# Minibinder variants against a Fusobacteriaceae glutaredoxin

The target is a glutaredoxin from Fusobacteriaceae, and the sequence used here may be one domain of the full protein. Its binding site consists mainly of a helix and the loop that follows it, where methionines and isoleucines lie among several lysines.

Target sequence: MIQIYGKENCSNCKILKNILDDRNIPYDYIEDIKTLMIIGSKEKIMSAPIISYNSNFYSMTKFLEVINL

Starting sequence of the 78-residue minibinder: NIMKRLIKILDRELELIPELPEYAEWYDYFLTLKEMVEAQEKGEAKKVKFSKEELETIANGAQKFLNELEEKYKEKNQ

Structure prediction before any mutation:
């Protein structure tokens, strides 16, 4: 299960959603600024979006590496 | 007070990030966080409030990032 934590007015969030949509890869998009900030602080991912996948958290760049995109 | 301490950390990070282009993407994250904490500190937060425990978590993470930014800044200015 792919869960994307995003925020309002987030260019990278839109880019990631488009990438996954174009490849028919399912995901949940969660726009919740408090959750984003708490996860980012705990996981040391100081950017948006933050992606939860296989019980790990990733930046956008690392996530795309993990799924070979 | 934890919120005032966090705001000081965030202010310093926001001063350093423009000097370190490799961290440019982080500016918006920390600016947004600062605005949220400032609103809460002033009693103006309407929808989102951080608990004391959440603020401690956020402050700890922010301090570690500030330490990294200061190290990188020193390296570039030597």
């Amino acid at each position: 299960m792919i869960q994307i934590y995003g925020k309002e007015n987030c260019s990278n969030c839109k880019i990631l959603k488009n990438i996954l949509d174009d490849r028919n890869i399912p995901y949940d998009y969660i726009e919740d600024i408090k959750t984003l900030m708490i996860i980012g602080s705990k996981e040391k991912i100081m950017s948006a979006p933050i992606i939860s996948y296989n019980s790990n958290f990733y930046s956008m760049t690392k996530f795309l590496e993990v799924i070979n995109l | 007070n934890i919120m005032k301490r966090l705001i000081k950390i965030l202010d310093r990070e926001l001063e350093l990030i423009p000097e370190l282009p490799e961290y440019a993407e982080w500016y918006d994250y920390f600016l947004t966080l600062k605005e949220m904490v400032e609103a809460q500190e002033k009693g103006e937060a309407k929808k989102v409030k951080f608990s004391k425990e959440e603020l401690e978590t956020i402050a700890n993470g922010a301090q570690k990032f500030l330490n990294e930014l200061e190290e990188k800044y020193k390296e570039k200015n030597q």

All structures, and all verdicts on whether a swap strengthens, weakens or maintains binding, are computed rather than measured.

The binder meets the site with helix 2, helix 3 and the loop between them. Each variant makes one swap in the parent sequence, meaning the best design up to that point.

## F65L

Under F65L, the predicted affinity of this binder moves upward. Phe65, in helix 3, only grazes the target's Met46, whereas Leu65 packs against both Met46 and Lys44 of the target loop. That lysine also gains a contact with binder Trp26 and a salt bridge with binder Glu68, and it no longer lies close to the like charge of binder Lys64. In exchange, binder Tyr29 loses contact with target Ser47, and binder Phe50 with target Ile38.

The smaller leucine may let helix 3 settle better against the loop, improving both packing and charge pairing. F65L enters the parent sequence.

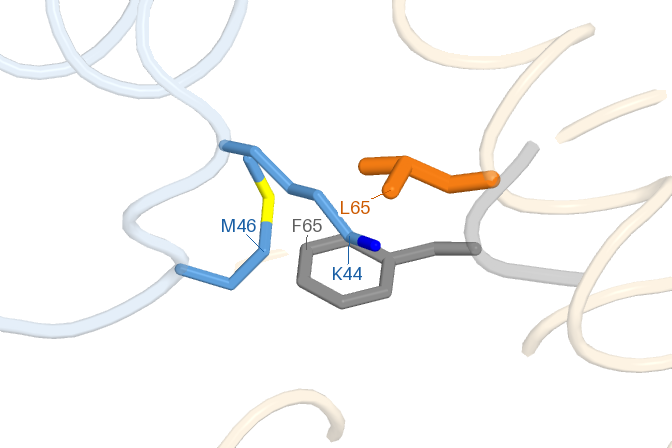
F65L beside target Lys44 and Met46, with the old side chain in gray, the new one in orange and the target's residues in blue. In every panel, a dashed line is a polar contact in that particular model; only those that persist from model to model count as bonds in the text.

## L33S

As I read the prediction, L33S is a non-event for binding. Leu33 in helix 2 rests against target Met37, and the small, polar serine does too. Nearby contacts shuffle: binder Tyr29 trades its packing with target Met37 and Gly40 for contact with Ser47 and a hydrogen bond to the backbone of target Leu36. Binder Val48 reaches target Ile33, while binder Trp26 leaves target Lys44. These gains and losses may cancel, and the parent sequence keeps Leu33.

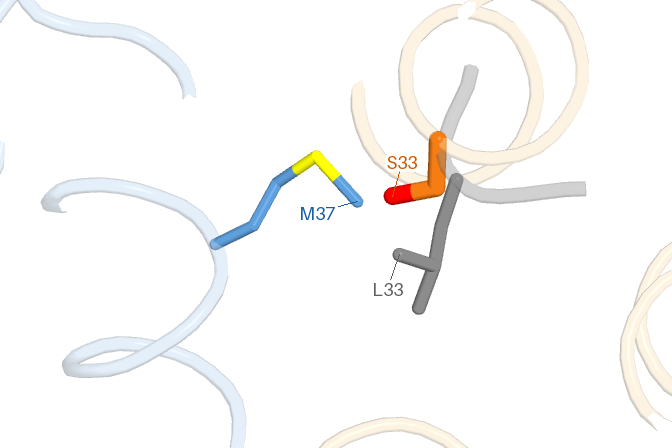
L33S with target Met37.

## E25S

From what the model says, E25S likely has no effect on binding. Glu25 in helix 2 lies against target Ser47, while the shorter serine only brushes target Met46. The glutamate's contact at this edge of the site appears to be worth little. The swap is not carried forward.

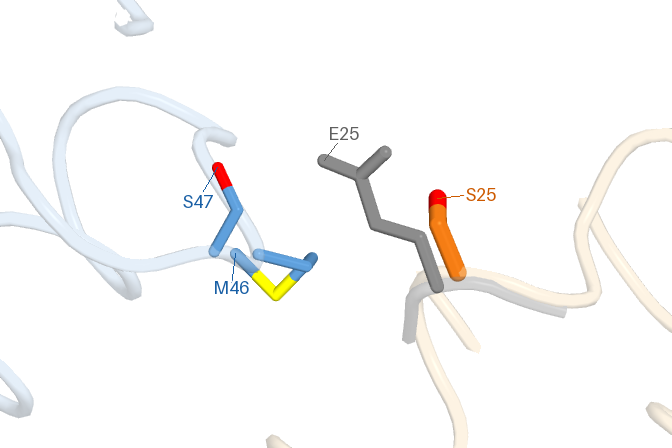
E25S with target Met46 and Ser47.

## Y29F

Y29F: a better binder, by prediction. In the parent sequence, Tyr29 of helix 2 sits against target Met37, Gly40 and Met46, and hydrogen-bonds to the backbone of Met37 and Ser41. Phenylalanine gives up those hydrogen bonds but keeps the packing, and binder Ile58 comes into contact with target Ile38.

A hydroxyl must shed water to enter an interface, and its new hydrogen bonds do not always repay that cost. This may be why a plain aromatic ring suits the methionine-lined patch. Y29F joins F65L in the parent sequence.

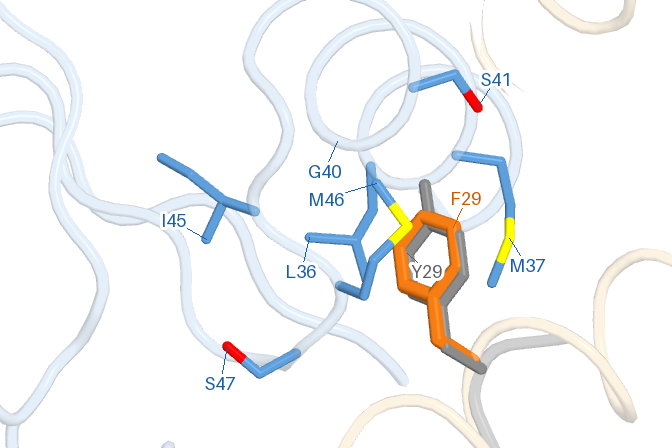
Y29F among target residues including Met37, Gly40, Ser41 and Met46.

## M36Q

Under M36Q, the computed affinity moves downward. Binder Met36, in helix 2, covers target Ile33 and Met37, but glutamine hardly reaches Ile33. Binder Ile58 also loses target Ile38, although binder Phe29 picks up target Ser47. Glutamine is about as long as methionine, so the likely problem is a polar amide facing a hydrophobic stretch of the target helix. Met36 stays.

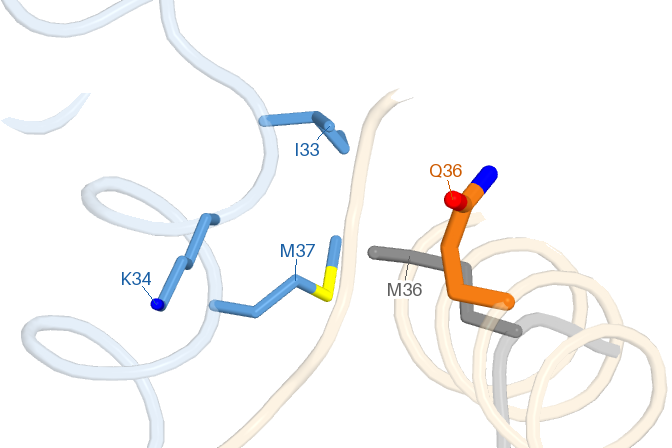
M36Q with target Ile33, Lys34 and Met37.

## T57E

The way I see it, T57E leaves predicted binding where it is. Thr57 in helix 3 touches target Lys42, and glutamate turns that contact into a salt bridge, while binder Phe50 loses target Met37. Salt bridges open to water often yield little net energy, which could account for the tie. The parent sequence retains Thr57.

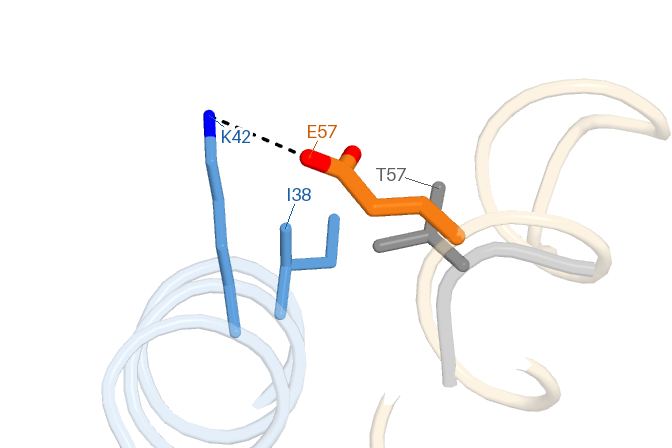
T57E with target Ile38 and Lys42.

## F30I

According to the model, F30I probably does not alter binding. The ring of Phe30 in helix 2 leans on target Met46, which isoleucine only skims. Binder Glu25 gains a contact with target Ser47 and a hydrogen bond to the backbone of target Ala48, and binder Thr32 loses target Ile33. Either the ring's contact is modest in value or the new contacts make up for it. Phe30 remains.

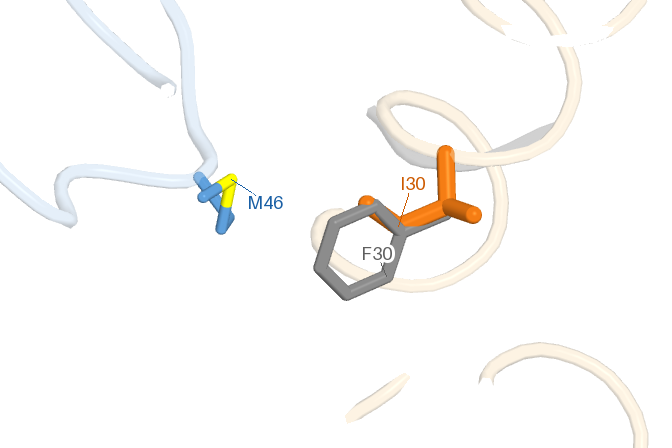
F30I with target Met46.

## D28A

D28A: no change in predicted binding. Asp28 in helix 2 forms a salt bridge with target Lys7, whereas alanine makes no lasting contact with the target. No new contact appears in compensation, which suggests that this charge pair contributes little. The parent sequence is unchanged.

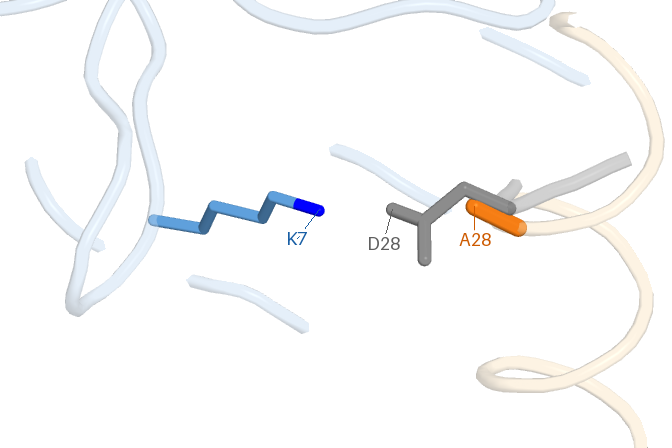
D28A with target Lys7.

## A62Q

Under A62Q, the modelled affinity rises. Ala62 in helix 3 has no consistent contact with the target. The longer glutamine reaches target Ser41, packs against it and forms a hydrogen bond with it.

An amide is a natural partner for serine, and the gain plausibly comes from adding this interaction without giving up another. A62Q is carried forward with F65L and Y29F.

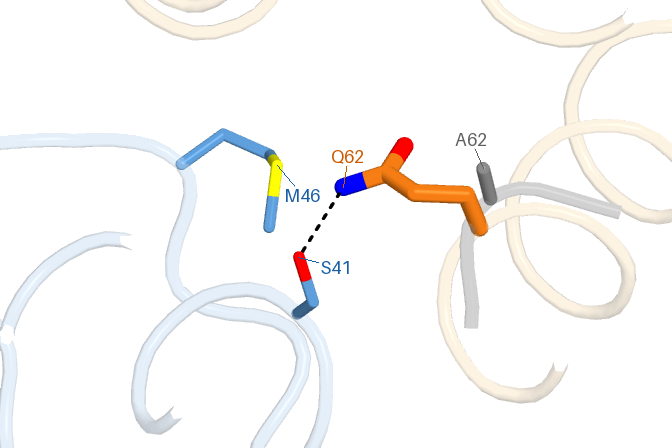
A62Q with target Ser41 and Met46.

## M36L

My reading of the model is that M36L is neutral for binding. Where methionine spans target Ile33 and Met37, leucine at this helix 2 position contacts only Ile33. Set beside M36Q, this suggests that hydrophobic contact with Ile33 matters more than reaching Met37. The parent sequence keeps Met36.

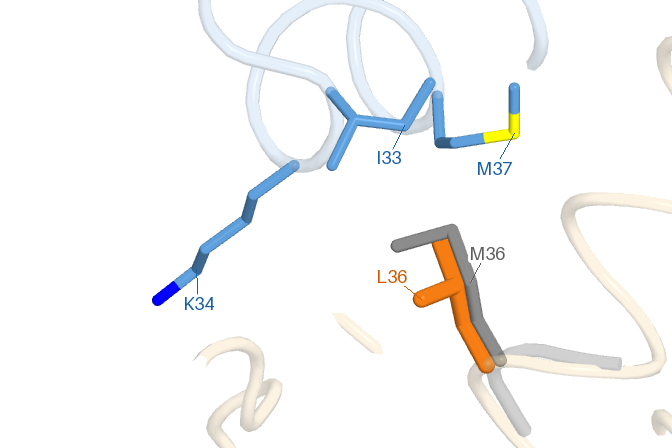
M36L with target Ile33, Lys34 and Met37.

## W26L

From what the model says, W26L likely diminishes binding. Trp26 in helix 2 lies against target Met46, and so does leucine, so the contacts alone do not explain the loss. One possibility is that the broad indole ring covers the methionine more fully, or interacts with its sulfur more favorably, than a smaller aliphatic side chain can. Trp26 is retained.

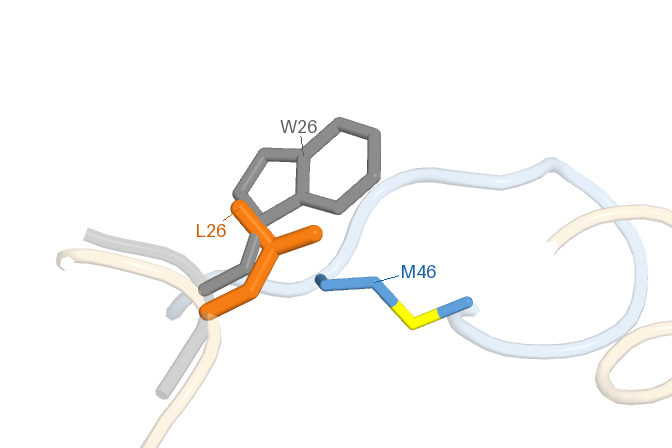
W26L with target Met46.

## F30Y

F30Y: no difference in computed binding. Both rings reach from helix 2 to target Met46. With tyrosine present, the neighboring Phe29 leaves target Gly40 and touches target Leu36, Ser47 and Ala48, and the salt bridge between binder Asp28 and target Lys7 disappears. Taken with F30I, this points to a position that accepts a range of bulky side chains. The swap is not adopted.

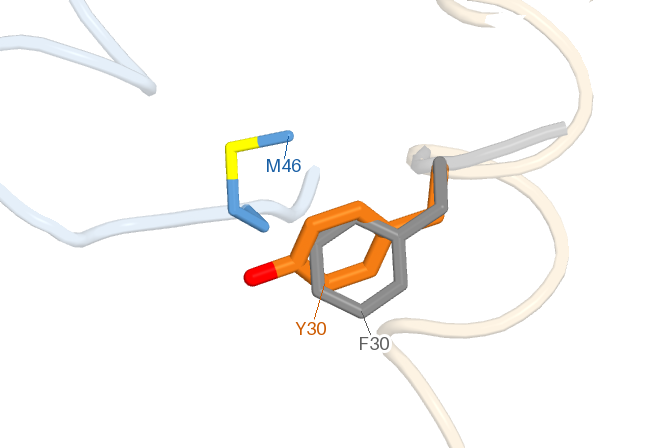
F30Y with target Met46.

## I58T

Under I58T, the expected affinity does not move. Ile58 in helix 3 contacts target Ile38 and Ser41, and threonine keeps only Ser41. Binder Glu54 gains packing against target Lys34, while binder Phe50 loses target Met37. Threonine shares isoleucine's branched shape and may fill enough of the same space. Ile58 stays in the parent sequence.

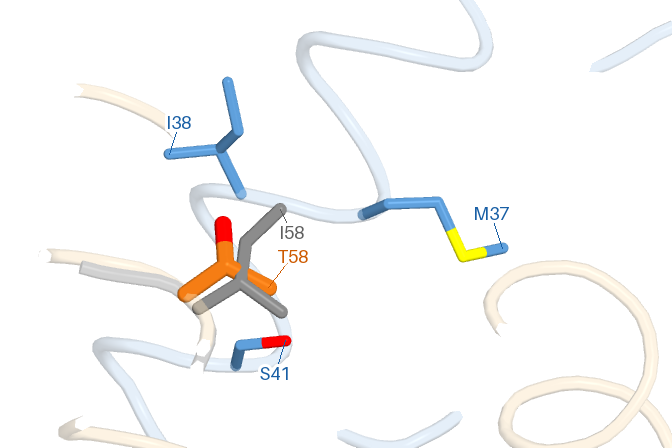
I58T with target Met37, Ile38 and Ser41.

## V48Y

As I see it, V48Y is a non-event for modelled binding. Val48, in the binder's loop, sits against target Lys34. Tyrosine keeps that contact and extends to target Ile33, while binder Met36 loses target Met37. The larger side chain seems to redistribute packing around this part of the target helix without improving it. Val48 is kept.

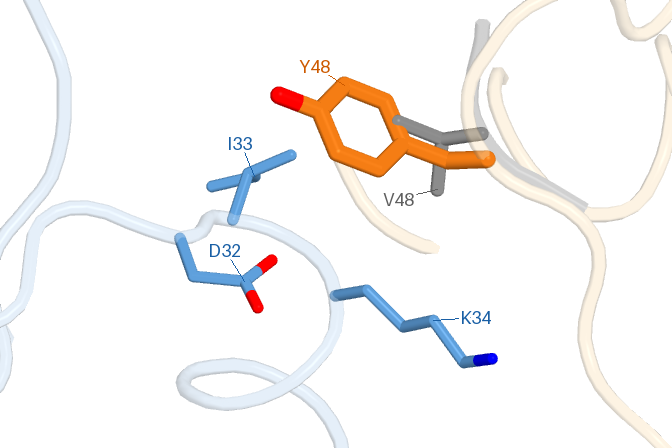
V48Y with target Asp32, Ile33 and Lys34.

## E44K

The model indicates that E44K likely has no effect on binding. Neither glutamate nor lysine at position 44 of the binder's loop makes a stable contact with the target. The charge reversal is probably too far from the site's lysines to matter. The parent sequence keeps Glu44.

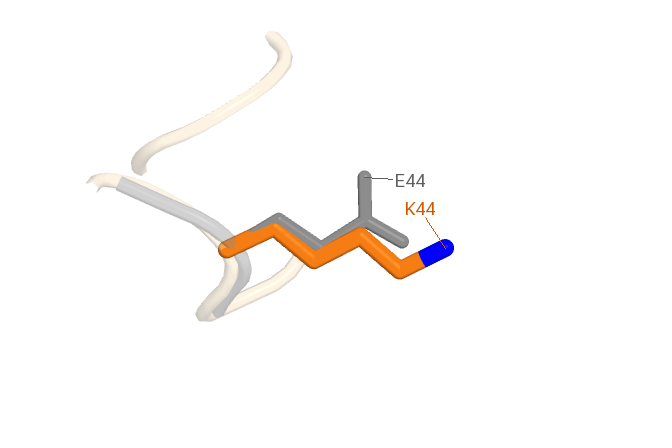
E44K on the binder, with no target residue close enough to be drawn.

## E25Q

E25Q: the same predicted binding. In the current parent sequence, Glu25 of helix 2 makes only glancing contact with target Met46, and glutamine does likewise. Together with E25S, this suggests that the position has no need of a negative charge. Glu25 remains.

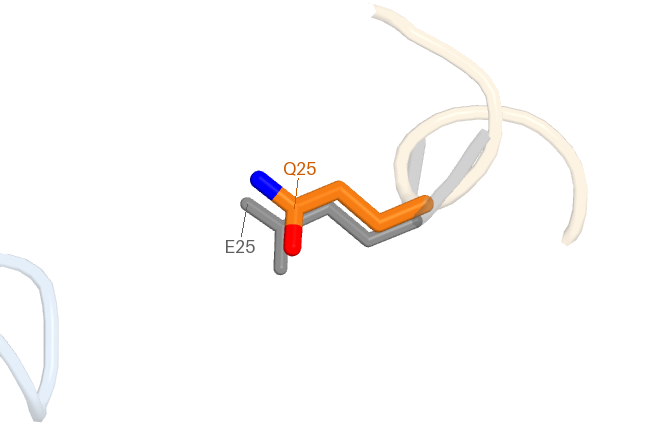
E25Q on the binder, with no target residue near enough to appear.

## M36I

Under M36I, the predicted affinity holds steady. Isoleucine in helix 2 keeps methionine's contact with target Ile33 but not with target Met37, which binder Phe50 also loses. Isoleucine thus behaves like leucine, supporting the inference that hydrophobic character matters more here than exact shape. The swap is not carried forward.

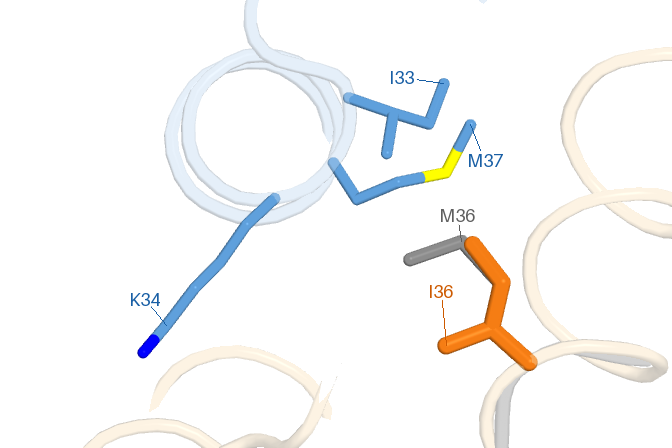
M36I with target Ile33, Lys34 and Met37.

## F65L, Y29F and A62Q together

The best design of the series carries F65L, Y29F and A62Q. It ranks far above the starting design in predicted binding, and its interface is modelled with confidence.

Final sequence: NIMKRLIKILDRELELIPELPEYAEWYDFFLTLKEMVEAQEKGEAKKVKFSKEELETIANGQQKLLNELEEKYKEKNQ

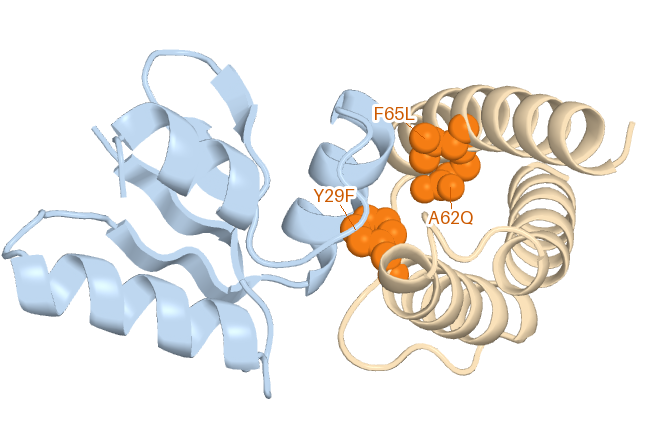
The whole final complex, with the target in pale blue, the binder in pale orange and the side chains changed by F65L, Y29F and A62Q as orange spheres.

## What this target wants from a binder

The predictions favor hydrophobic cover for the target's Ile33, Met37 and Met46. On binder helix 2, that means tryptophan over leucine at position 26, against Met46, and phenylalanine over tyrosine at 29, against Met37, Gly40 and Met46. Binder position 36 calls for a nonpolar side chain facing Ile33, with methionine, leucine and isoleucine serving about equally.

On helix 3, they favor glutamine at 62 to hydrogen-bond with target Ser41, and leucine at 65 against target Lys44 and Met46, an arrangement in which binder Glu68 pairs with that lysine. In the final model, the binder's Lys49 backbone, Phe50 and Glu54 also engage target Lys34, although no variant tests those positions directly.

The choices to avoid, by prediction, are a polar amide at binder position 36, leucine at 26, a ring hydroxyl at 29, a side chain as short as alanine at 62 and phenylalanine at 65. Binder positions 25, 28, 30, 33, 44, 48, 57 and 58 tolerate the single swaps tried. Despite the site's many lysines, neither adding a salt bridge to target Lys42 nor removing the one to target Lys7 shifts predicted binding, so the models favor attention to nonpolar fit and a well-placed hydrogen bond ahead of extra charge pairs.